# An antibody Fv against a bacterial YbjN domain-containing protein

The binder covers a patch of a bacterial YbjN domain-containing protein made of two helical stretches and their adjoining loops, one of which is the C-terminal tail. This surface mixes arginines and acidic residues with a few aromatic rings.

Target sequence: MDSVRAQFEQLIDGSASEHNWVREEGHLVVSLPQGRRQQVDVEYFDHDGLPMVRFHTRIGSTRQIRSERLVFALELNWTLPHGAMAVHAETLAIVETMALAGARPEKVASVVVFLAEMADRYEKSFFGQDDY

Starting Fv: VH: EVQLQESGPSLVKPSQTLSLTCSVTGDSVTSGEWSWIRKFPGNKLEYMGYIDDRDKIVYHPSLKSRISITRDTSKNQYYLQLNSVTTEDTATYYCARGSGEYWGQGTSVTVSS VL: DIVLTQSPATLSVTPGDSVSLSCRASQSVYIPLHWYQQKSHESPRLLIKYAILRASGIPSRFSGSGSGTDFTLSINSVETEDFGMYFCQQDEKLPWTFGGGTKLEIK

Predicted starting complex, target first:
């Protein structure tokens, strides 16, 4: 358990160094084009004895998103190569889980970057016009 | 299958209030997003506004001072009121659900003395 | 306001031709760009939602593409039932606006 997590933490440190992510407690700050940044949260959990990680990135409050766009988020999930949009605690987020054992650096990097890019894109789309 | 049908006057005098009803079958007006769109002579479409399942109401900014969209859940209907109409409000009015998956047949309204 | 400019205004084709209809936005529209068809004496019909997703029941000969300011509706092998008006619409920013339309007519 601790050994598998320690190895995964080293993988994350290596990926953050290689891709110039800022690593902070419980999350990664991913740099995007035009000076934009996104926070990707890293949450560890156990599933029936299997050590897991959940990457997730906040898109926005469900109270401020049109109901039709929440349905669209579910429809869009069918087309995504990584992750899924989900609602938790009145927050729309894009989420990916994976096992810690056997995780590869290139897979982790592709997931983290994809989540950051998609959250940034959808944050603009879902909130840009519904000013209150 | 969801069906929408507009009803109301075909002729309204300037300065009066235009009132239209959209009758809905096959779904509840408390579920989803319910909108009004109008088409002017010359094929120009205008999205007027909507009411959604959380009672959020959004209006076209130029209409905000004179438009009202409401619903009656017991009749499964929703309504358009447009105050102080002018001849420029002459159009075909449509009710629609969501992103326009379902539209009413449209009702032609003329504003004339 | 986001102005949607559709071109061409009229497109004359023979059934079986493949065509592309353009919608250009005056400002970026990331996802919420939709396409509608309206035939004579009918209500509008949703074809494509969110630039790329075919609405339920829409034949596969219809497809949408583009992002940002440039969007395209493509019809592969036009059928006689496809003639009519086509509108794009954005709901990125208020006021939500429609394009001026493209008339698809038989040559």
């Amino acid at each position: 358990m601790d050994s598998v997590r320690a190895q995964f933490e080293q993988l994350i440190d290596g990926s953050a160094s290689e891709h110039n992510w800022v690593r902070e407690e419980g999350h990664l700050v991913v740099s995007l084009p035009q000076g934009r940044r996104q926070q990707v949260d890293v949450e560890y959990f156990d599933h029936d004895g299997l050590p897991m990680v959940r990457f997730h990135t906040r898109i926005g409050s469900t109270r401020q998103i049109r109901s039709e766009r929440l349905v669209f988020a579910l429809e869009l999930n069918w087309t995504l190569p990584h992750g899924a949009m989900a609602v938790h605690a009145e927050t729309l987020a894009i989420v990916e889980t994976m096992a810690l054992a056997g995780a590869r650096p290139e897979k982790v990097a592709s997931v983290v970057v994809f989540l950051a890019e998609m959250a940034d894109r959808y944050e603009k789309s879902f909130f840009g016009q519904d000013d209150y | 299958e969801v069906q929408l049908q507009e009803s109301g006057p075909s002729l309204v005098k300037p300065s009066q209030t235009l009132s239209l009803t959209c009758s809905v079958t096959g779904d509840s007006v408390t579920s989803g997003e319910w909108s009004w769109i109008r088409k002017f002579p010359g094929n120009k479409l205008e999205y007027m506004g909507y009411i959604d399942d959380r009672d959020k109401i959004v209006y076209h900014p130029s209409l905000k001072s004179r438009i009202s969209i409401t619903r009656d859940t017991s009749k499964n209907q929703y309504y358009l009121q447009l105050n102080s109409v002018t001849t420029e409000d002459t159009a075909t009015y449509y009710c629609a659900r969501g992103s326009g998956e379902y539209w009413g047949q449209g009702t032609s309204v003329t504003v004339s003395s | 306001d986001i102005v949607l400019t559709q071109s061409p205004a009229t497109l004359s084709v023979t059934p079986g031709d493949s065509v592309s209809l353009s919608c250009r936005a005056s400002q970026s529209v990331y996802i919420p760009l939709h396409w509608y068809q309206q035939k004579s004496h009918e209500s509008p019909r949703l074809l494509i939602k969110y630039a790329i997703l075919r609405a339920s029941g829409i034949p596969s000969r219809f497809s949408g593409s583009g992002s940002g300011t440039d969007f395209t509706l493509s019809i592969n092998s036009v059928e006689t039932e496809d003639f009519g008006m086509y509108f794009c619409q954005q709901d990125e920013k208020l006021p939500w606006t429609f394009g001026g339309g493209t008339k698809l007519e038989i040559k």

All structures and binding outcomes here come from computation, and none has been observed experimentally. Numbering is sequential along each chain. Binder residues are marked heavy or light, and all others belong to the target. Each variant is built on the baseline, the best design so far, and compared with it.

## 1. Light Trp96 to phenylalanine

The predicted effect of phenylalanine in place of light Trp96 is essentially nil. In CDR-L3, the tryptophan lies against target Arg66 and Gln129 and hydrogen-bonds to the latter, whereas phenylalanine only grazes Arg66. An unfavorable approach between heavy Glu33 and target Glu68 also disappears, which may offset the loss. The baseline keeps tryptophan.

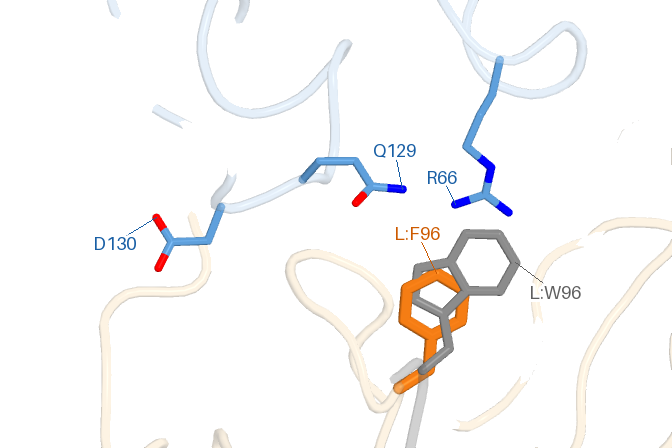
Phenylalanine (orange) in place of light Trp96 (gray), with target Arg66, Gln129 and Asp130 (blue). These views use one predicted model apiece and draw its polar contacts as dashes; the text counts only contacts that most of the models share.

## 2. Heavy Tyr50 to tryptophan

With tryptophan in place of heavy Tyr50, the binder is predicted to hold the target less tightly. The CDR-H2 tyrosine rests against target Arg66. The variant yields no reliable pose, so crowding by the larger ring is only a guess. Tyrosine stays.

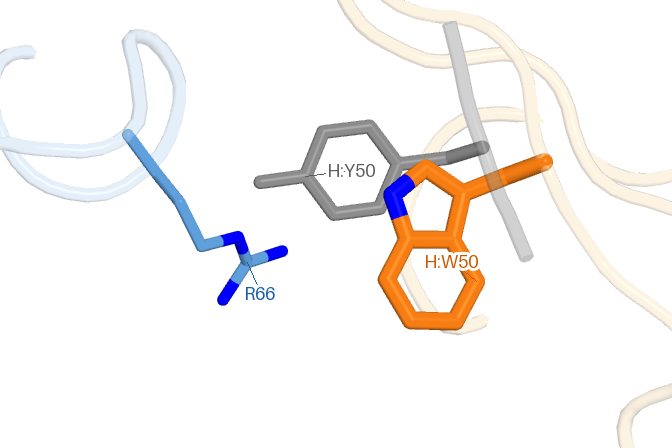
Tryptophan in place of heavy Tyr50, with target Arg66.

## 3. Light Tyr50 to tryptophan

Carrying tryptophan in place of light Tyr50, the binder is impaired in predicted binding. This CDR-L2 tyrosine makes a ring-to-ring contact with target Phe72, on a helix. Tryptophan is also aromatic, but its placement is too uncertain to show what is lost. The change is dropped.

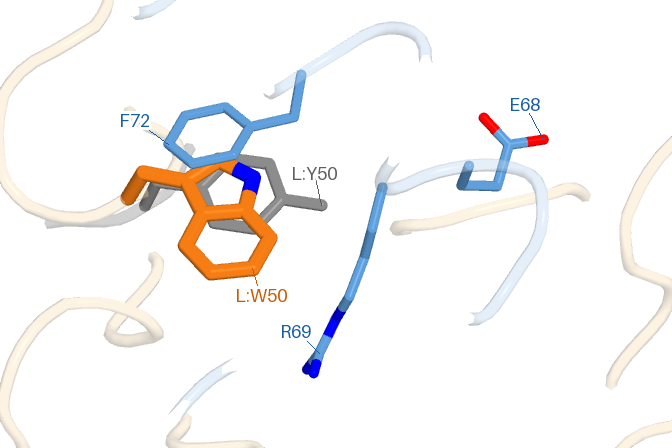
Tryptophan in place of light Tyr50, with target Glu68, Arg69 and Phe72.

## 4. Light Tyr30 to leucine

With leucine in place of light Tyr30, the modelled interaction is weaker than the baseline's. The CDR-L1 tyrosine lies along target Lys124. A flat ring may cover a lysine's long side chain better than leucine can, though there is no trustworthy pose to confirm this. Tyrosine is retained.

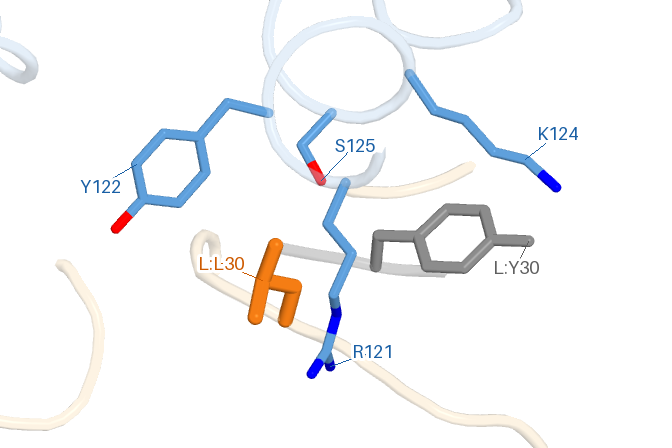
Leucine in place of light Tyr30, with target Tyr122, Lys124 and Ser125.

## 5. Heavy Tyr50 to phenylalanine

Once phenylalanine is introduced in place of heavy Tyr50, the predicted interaction strengthens. Where tyrosine leans on target Arg66, phenylalanine only brushes Arg66 and Tyr132, but nearby heavy Asp52 gains a hydrogen bond to Tyr132. Removing the hydroxyl may let the target's tail settle against CDR-H2. Together with the tryptophan result, this suggests a site with limited room. The variant becomes the baseline.

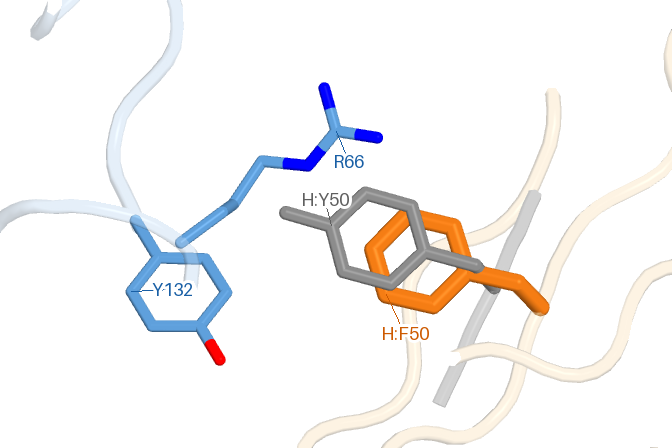
Phenylalanine in place of heavy Tyr50, with target Arg66 and Tyr132.

## 6. Light Glu92 to tyrosine

What tyrosine in place of light Glu92 does to predicted binding is strengthen it. The CDR-L3 glutamate touches only target Gln129, hydrogen-bonding through both side chain and backbone. Tyrosine keeps the backbone bond and spreads across Lys124, Gly128 and Gln129. Light Ile31 also gains a backbone hydrogen bond to target Ser125, and light Pro32 comes against that serine. The broader coverage probably outweighs the lost side-chain bond. This change is carried forward.

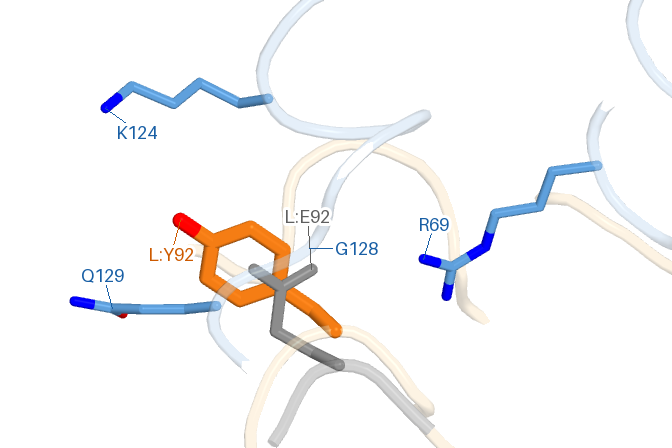
Tyrosine in place of light Glu92, with target Lys124, Gly128 and Gln129.

## 7. Light Lys93 to arginine

For arginine in place of light Lys93, the computed result is no clear difference in binding. Both long, positive side chains lie against target Gln129, and arginine adds a hydrogen bond to it. That bond may bring little because water can satisfy the same groups. The baseline keeps lysine.

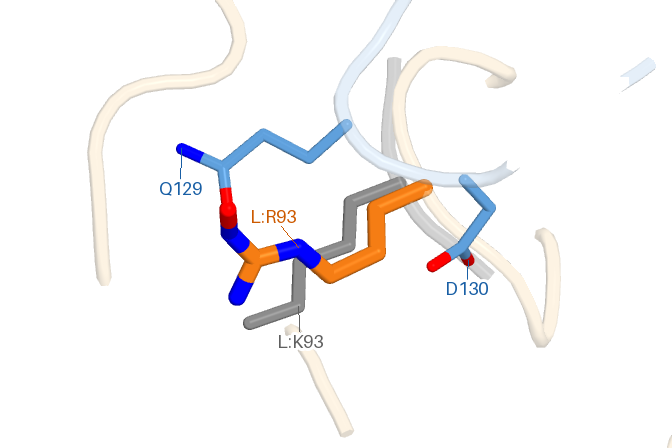
Arginine in place of light Lys93, with target Gln129 and Asp130.

## 8. Heavy Arg54 to tyrosine

With tyrosine in place of heavy Arg54, the binder is expected to bind less tightly. From CDR-H2, the arginine hydrogen-bonds to the loop backbone at target Thr62, Arg63 and Ile65, and also to Tyr132. Tyrosine makes only a glancing contact with Ser67. Arginine can donate to several backbone carbonyls at once, which a single hydroxyl cannot, and this likely explains the loss. Arginine stays.

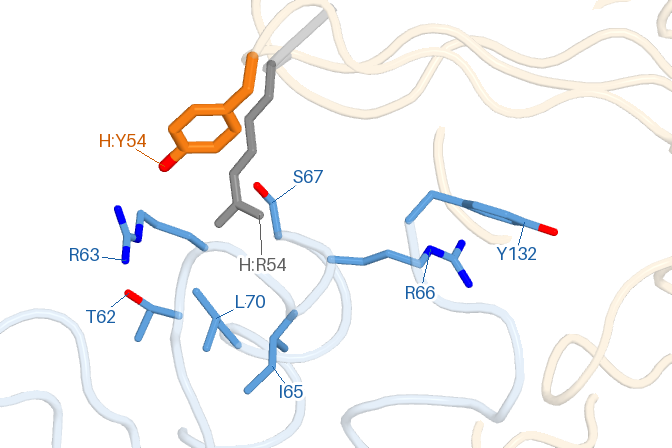
Tyrosine in place of heavy Arg54, with target Thr62, Arg63, Ile65, Ser67 and Tyr132.

## 9. Light Tyr50 to glutamate

Carrying glutamate in place of light Tyr50, the binder is poorer in predicted binding. The tyrosine sits against target Arg69 and Phe72, while glutamate forms a salt bridge with Arg69 and still touches Phe72. Minor contacts appear elsewhere, but light Ile31 loses its hold on Phe72 and its backbone bond to Ser125, and heavy Ser99 loses a hydrogen bond to Glu68. Since tryptophan also does worse, the site seems to suit tyrosine's particular size and shape. The change is not kept.

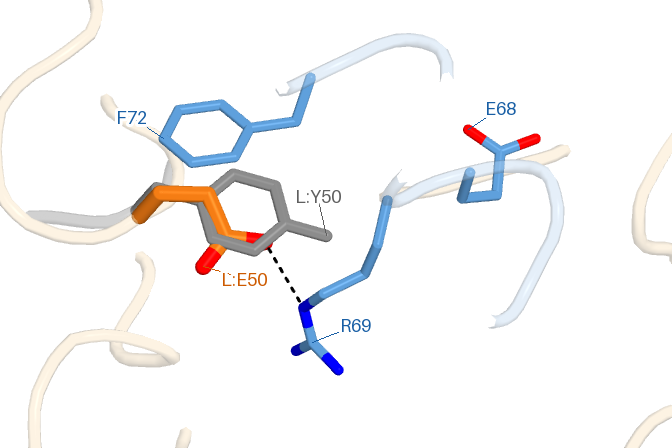
Glutamate in place of light Tyr50, with target Glu68, Arg69 and Phe72.

## 10. Light Tyr92 to glycine

With glycine in place of light Tyr92, the computed interaction falls short of the baseline's. The ring's coverage of target Lys124, Gly128 and Gln129 gives way to faint contacts with Arg69 and Gln129. The backbone bonds from this position to Gln129 and from light Ile31 to Ser125 both go, although heavy Phe50 moves against Arg66. As the glutamate comparison also suggests, the ring appears to support both its own contacts and its neighbors'. Tyrosine remains.

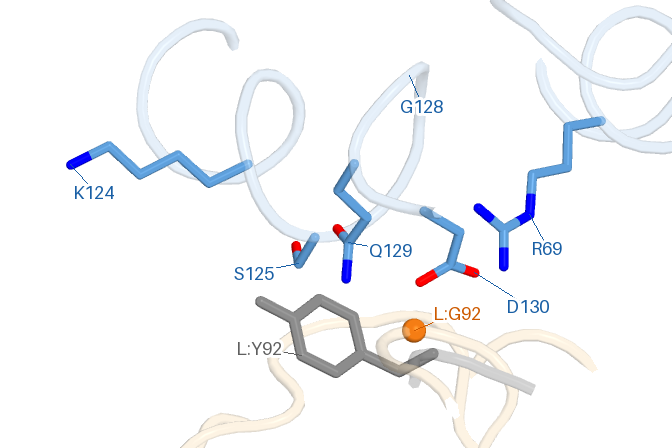
Glycine in place of light Tyr92, with target Arg69, Lys124, Gly128 and Gln129.

## 11. Light Pro32 to asparagine

Once asparagine stands in place of light Pro32, the modelled interaction grows stronger. The CDR-L1 proline touches target Arg69 and Ser125 but has no hydrogen-bond donor. Asparagine gives up Arg69 and bonds to both the backbone and side chain of Ser125, a plausible source of the gain. In addition, light Leu94 gains a backbone bond to Gln129 and a contact with Asp131, and heavy Phe50 closes on Arg66. This variant is the new baseline.

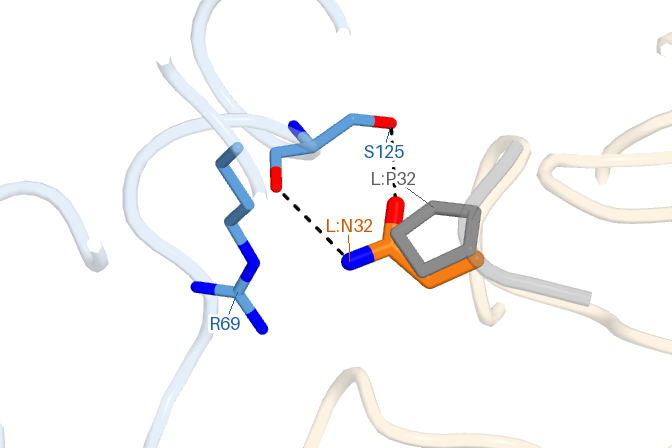
Asparagine in place of light Pro32, with target Arg69 and Ser125.

## 12. Light Ile31 to valine

Valine in place of light Ile31 leaves predicted binding about as it is. The CDR-L1 isoleucine nestles among target Phe72, Tyr122 and Ser125. Valine, one carbon smaller, loses the packing against Ser125 but keeps both aromatic contacts and the backbone bond to the serine, which seem to matter more. Isoleucine is kept.

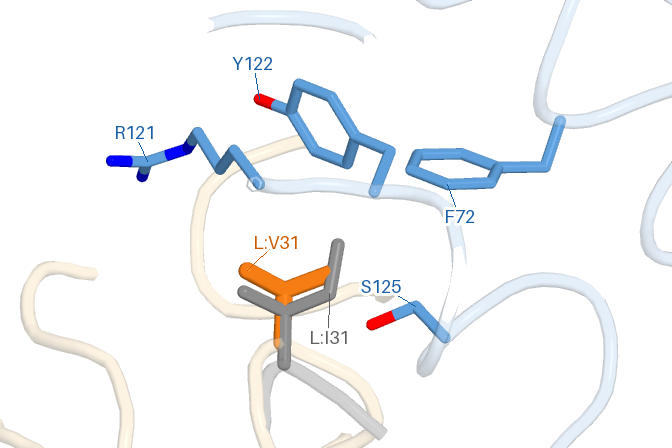
Valine in place of light Ile31, with target Phe72, Tyr122 and Ser125.

## 13. Heavy Lys56 to leucine

The predicted effect of leucine in place of heavy Lys56 is a decrease in binding. Both side chains reach target Tyr132 from CDR-H2, so the direct contact does not explain it. However, heavy Phe50 and heavy Asp52 lose their contacts with Tyr132, including the aspartate's hydrogen bond. New bonds from heavy Arg54 to Ser67 and from the light Leu94 backbone to Asp130 apparently do not compensate. Branched leucine may shift the terminal tyrosine out of position. Lysine stays.

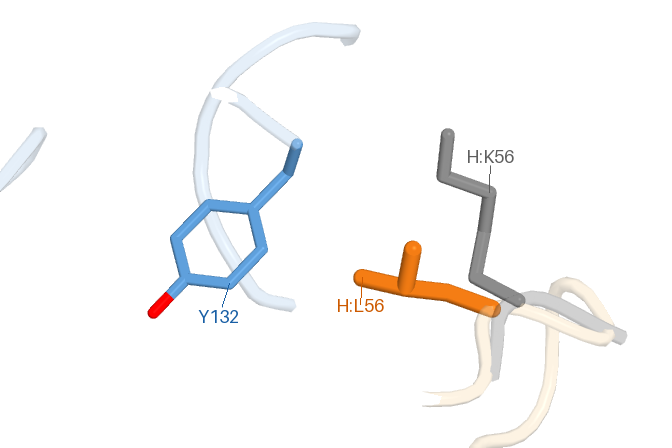
Leucine in place of heavy Lys56, with target Tyr132.

## 14. Light Asp91 to phenylalanine

With phenylalanine in place of light Asp91, the binder is predicted to grip the target less tightly. The CDR-L3 aspartate forms a salt bridge with target Arg66 and a backbone hydrogen bond to Arg69, and phenylalanine keeps only the latter. Light Ile31 and light Asn32 each lose a bond to Ser125, and light Tyr92 leaves Lys124. Lost charge pairing and added bulk probably both contribute. The change is discarded.

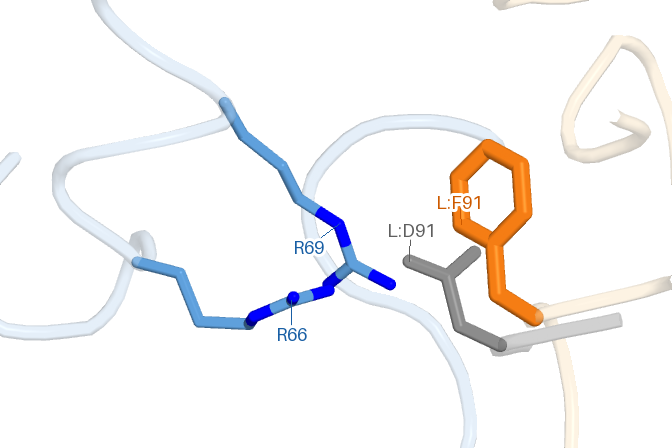
Phenylalanine in place of light Asp91, with target Arg66 and Arg69.

## 15. Heavy Asp53 to lysine

Carrying lysine in place of heavy Asp53, the binder is severely impaired in predicted binding. Either residue hydrogen-bonds from CDR-H2 to target Ser67, while the variant loses packing of heavy Asp52 against Tyr132 and of light Leu94 against Asp131. These modest differences do not account for so large a drop. One possibility is that a positive charge is unwelcome next to heavy Arg54 and the target's arginine-bearing loop. Aspartate is retained.

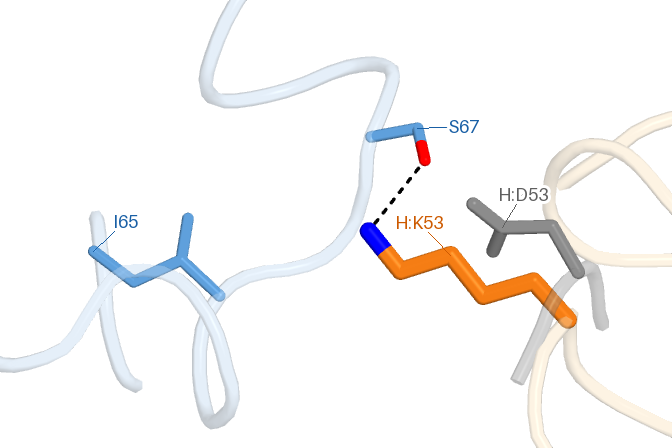
Lysine in place of heavy Asp53, with target Ile65 and Ser67 and the old binder laid onto the new pose.

## The best design and what the target favors

The best design carries phenylalanine in place of heavy Tyr50, tyrosine in place of light Glu92 and asparagine in place of light Pro32. It is predicted to bind far better than the starting Fv, with moderate confidence in the modelled interface.

Final Fv: VH: EVQLQESGPSLVKPSQTLSLTCSVTGDSVTSGEWSWIRKFPGNKLEYMGFIDDRDKIVYHPSLKSRISITRDTSKNQYYLQLNSVTTEDTATYYCARGSGEYWGQGTSVTVSS VL: DIVLTQSPATLSVTPGDSVSLSCRASQSVYINLHWYQQKSHESPRLLIKYAILRASGIPSRFSGSGSGTDFTLSINSVETEDFGMYFCQQDYKLPWTFGGGTKLEIK

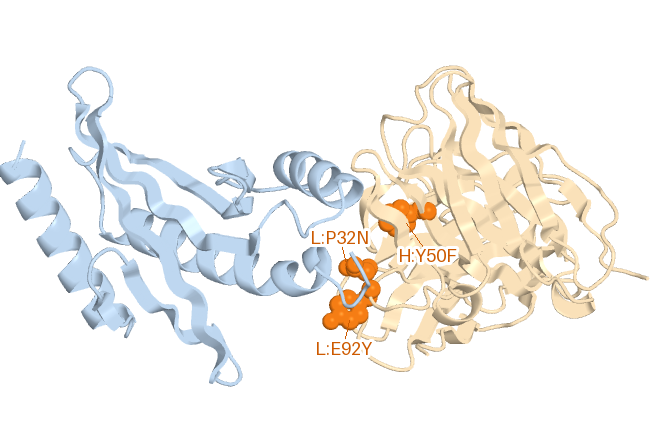
The whole final complex, with the target pale blue, the binder pale orange and side chains that differ from the start as orange spheres.

On the light chain, the predictions favor tyrosines at positions 30, 50 and 92, covering target Lys124, Phe72 and the stretch around Gln129. They also favor asparagine at light 32 to hydrogen-bond with Ser125, and aspartate at light 91 to pair with Arg66. There is some latitude for isoleucine or valine at light 31, lysine or arginine at light 93, and tryptophan or phenylalanine at light 96.

On the heavy chain, they favor phenylalanine at 50 and lysine at 56 around target Tyr132, aspartate at 53 beside Ser67, and arginine at 54 to bond with the loop backbone from Thr62 to Ile65.

The predictions argue against tryptophan at position 50 of either chain, trading the light-chain tyrosines for the smaller side chains tried, putting rings at heavy 54 or light 91, and above all lysine at heavy 53. An extra hydrogen bond or salt bridge is not enough by itself, and the changes predicted to help are those that also bring neighboring residues into contact with the target.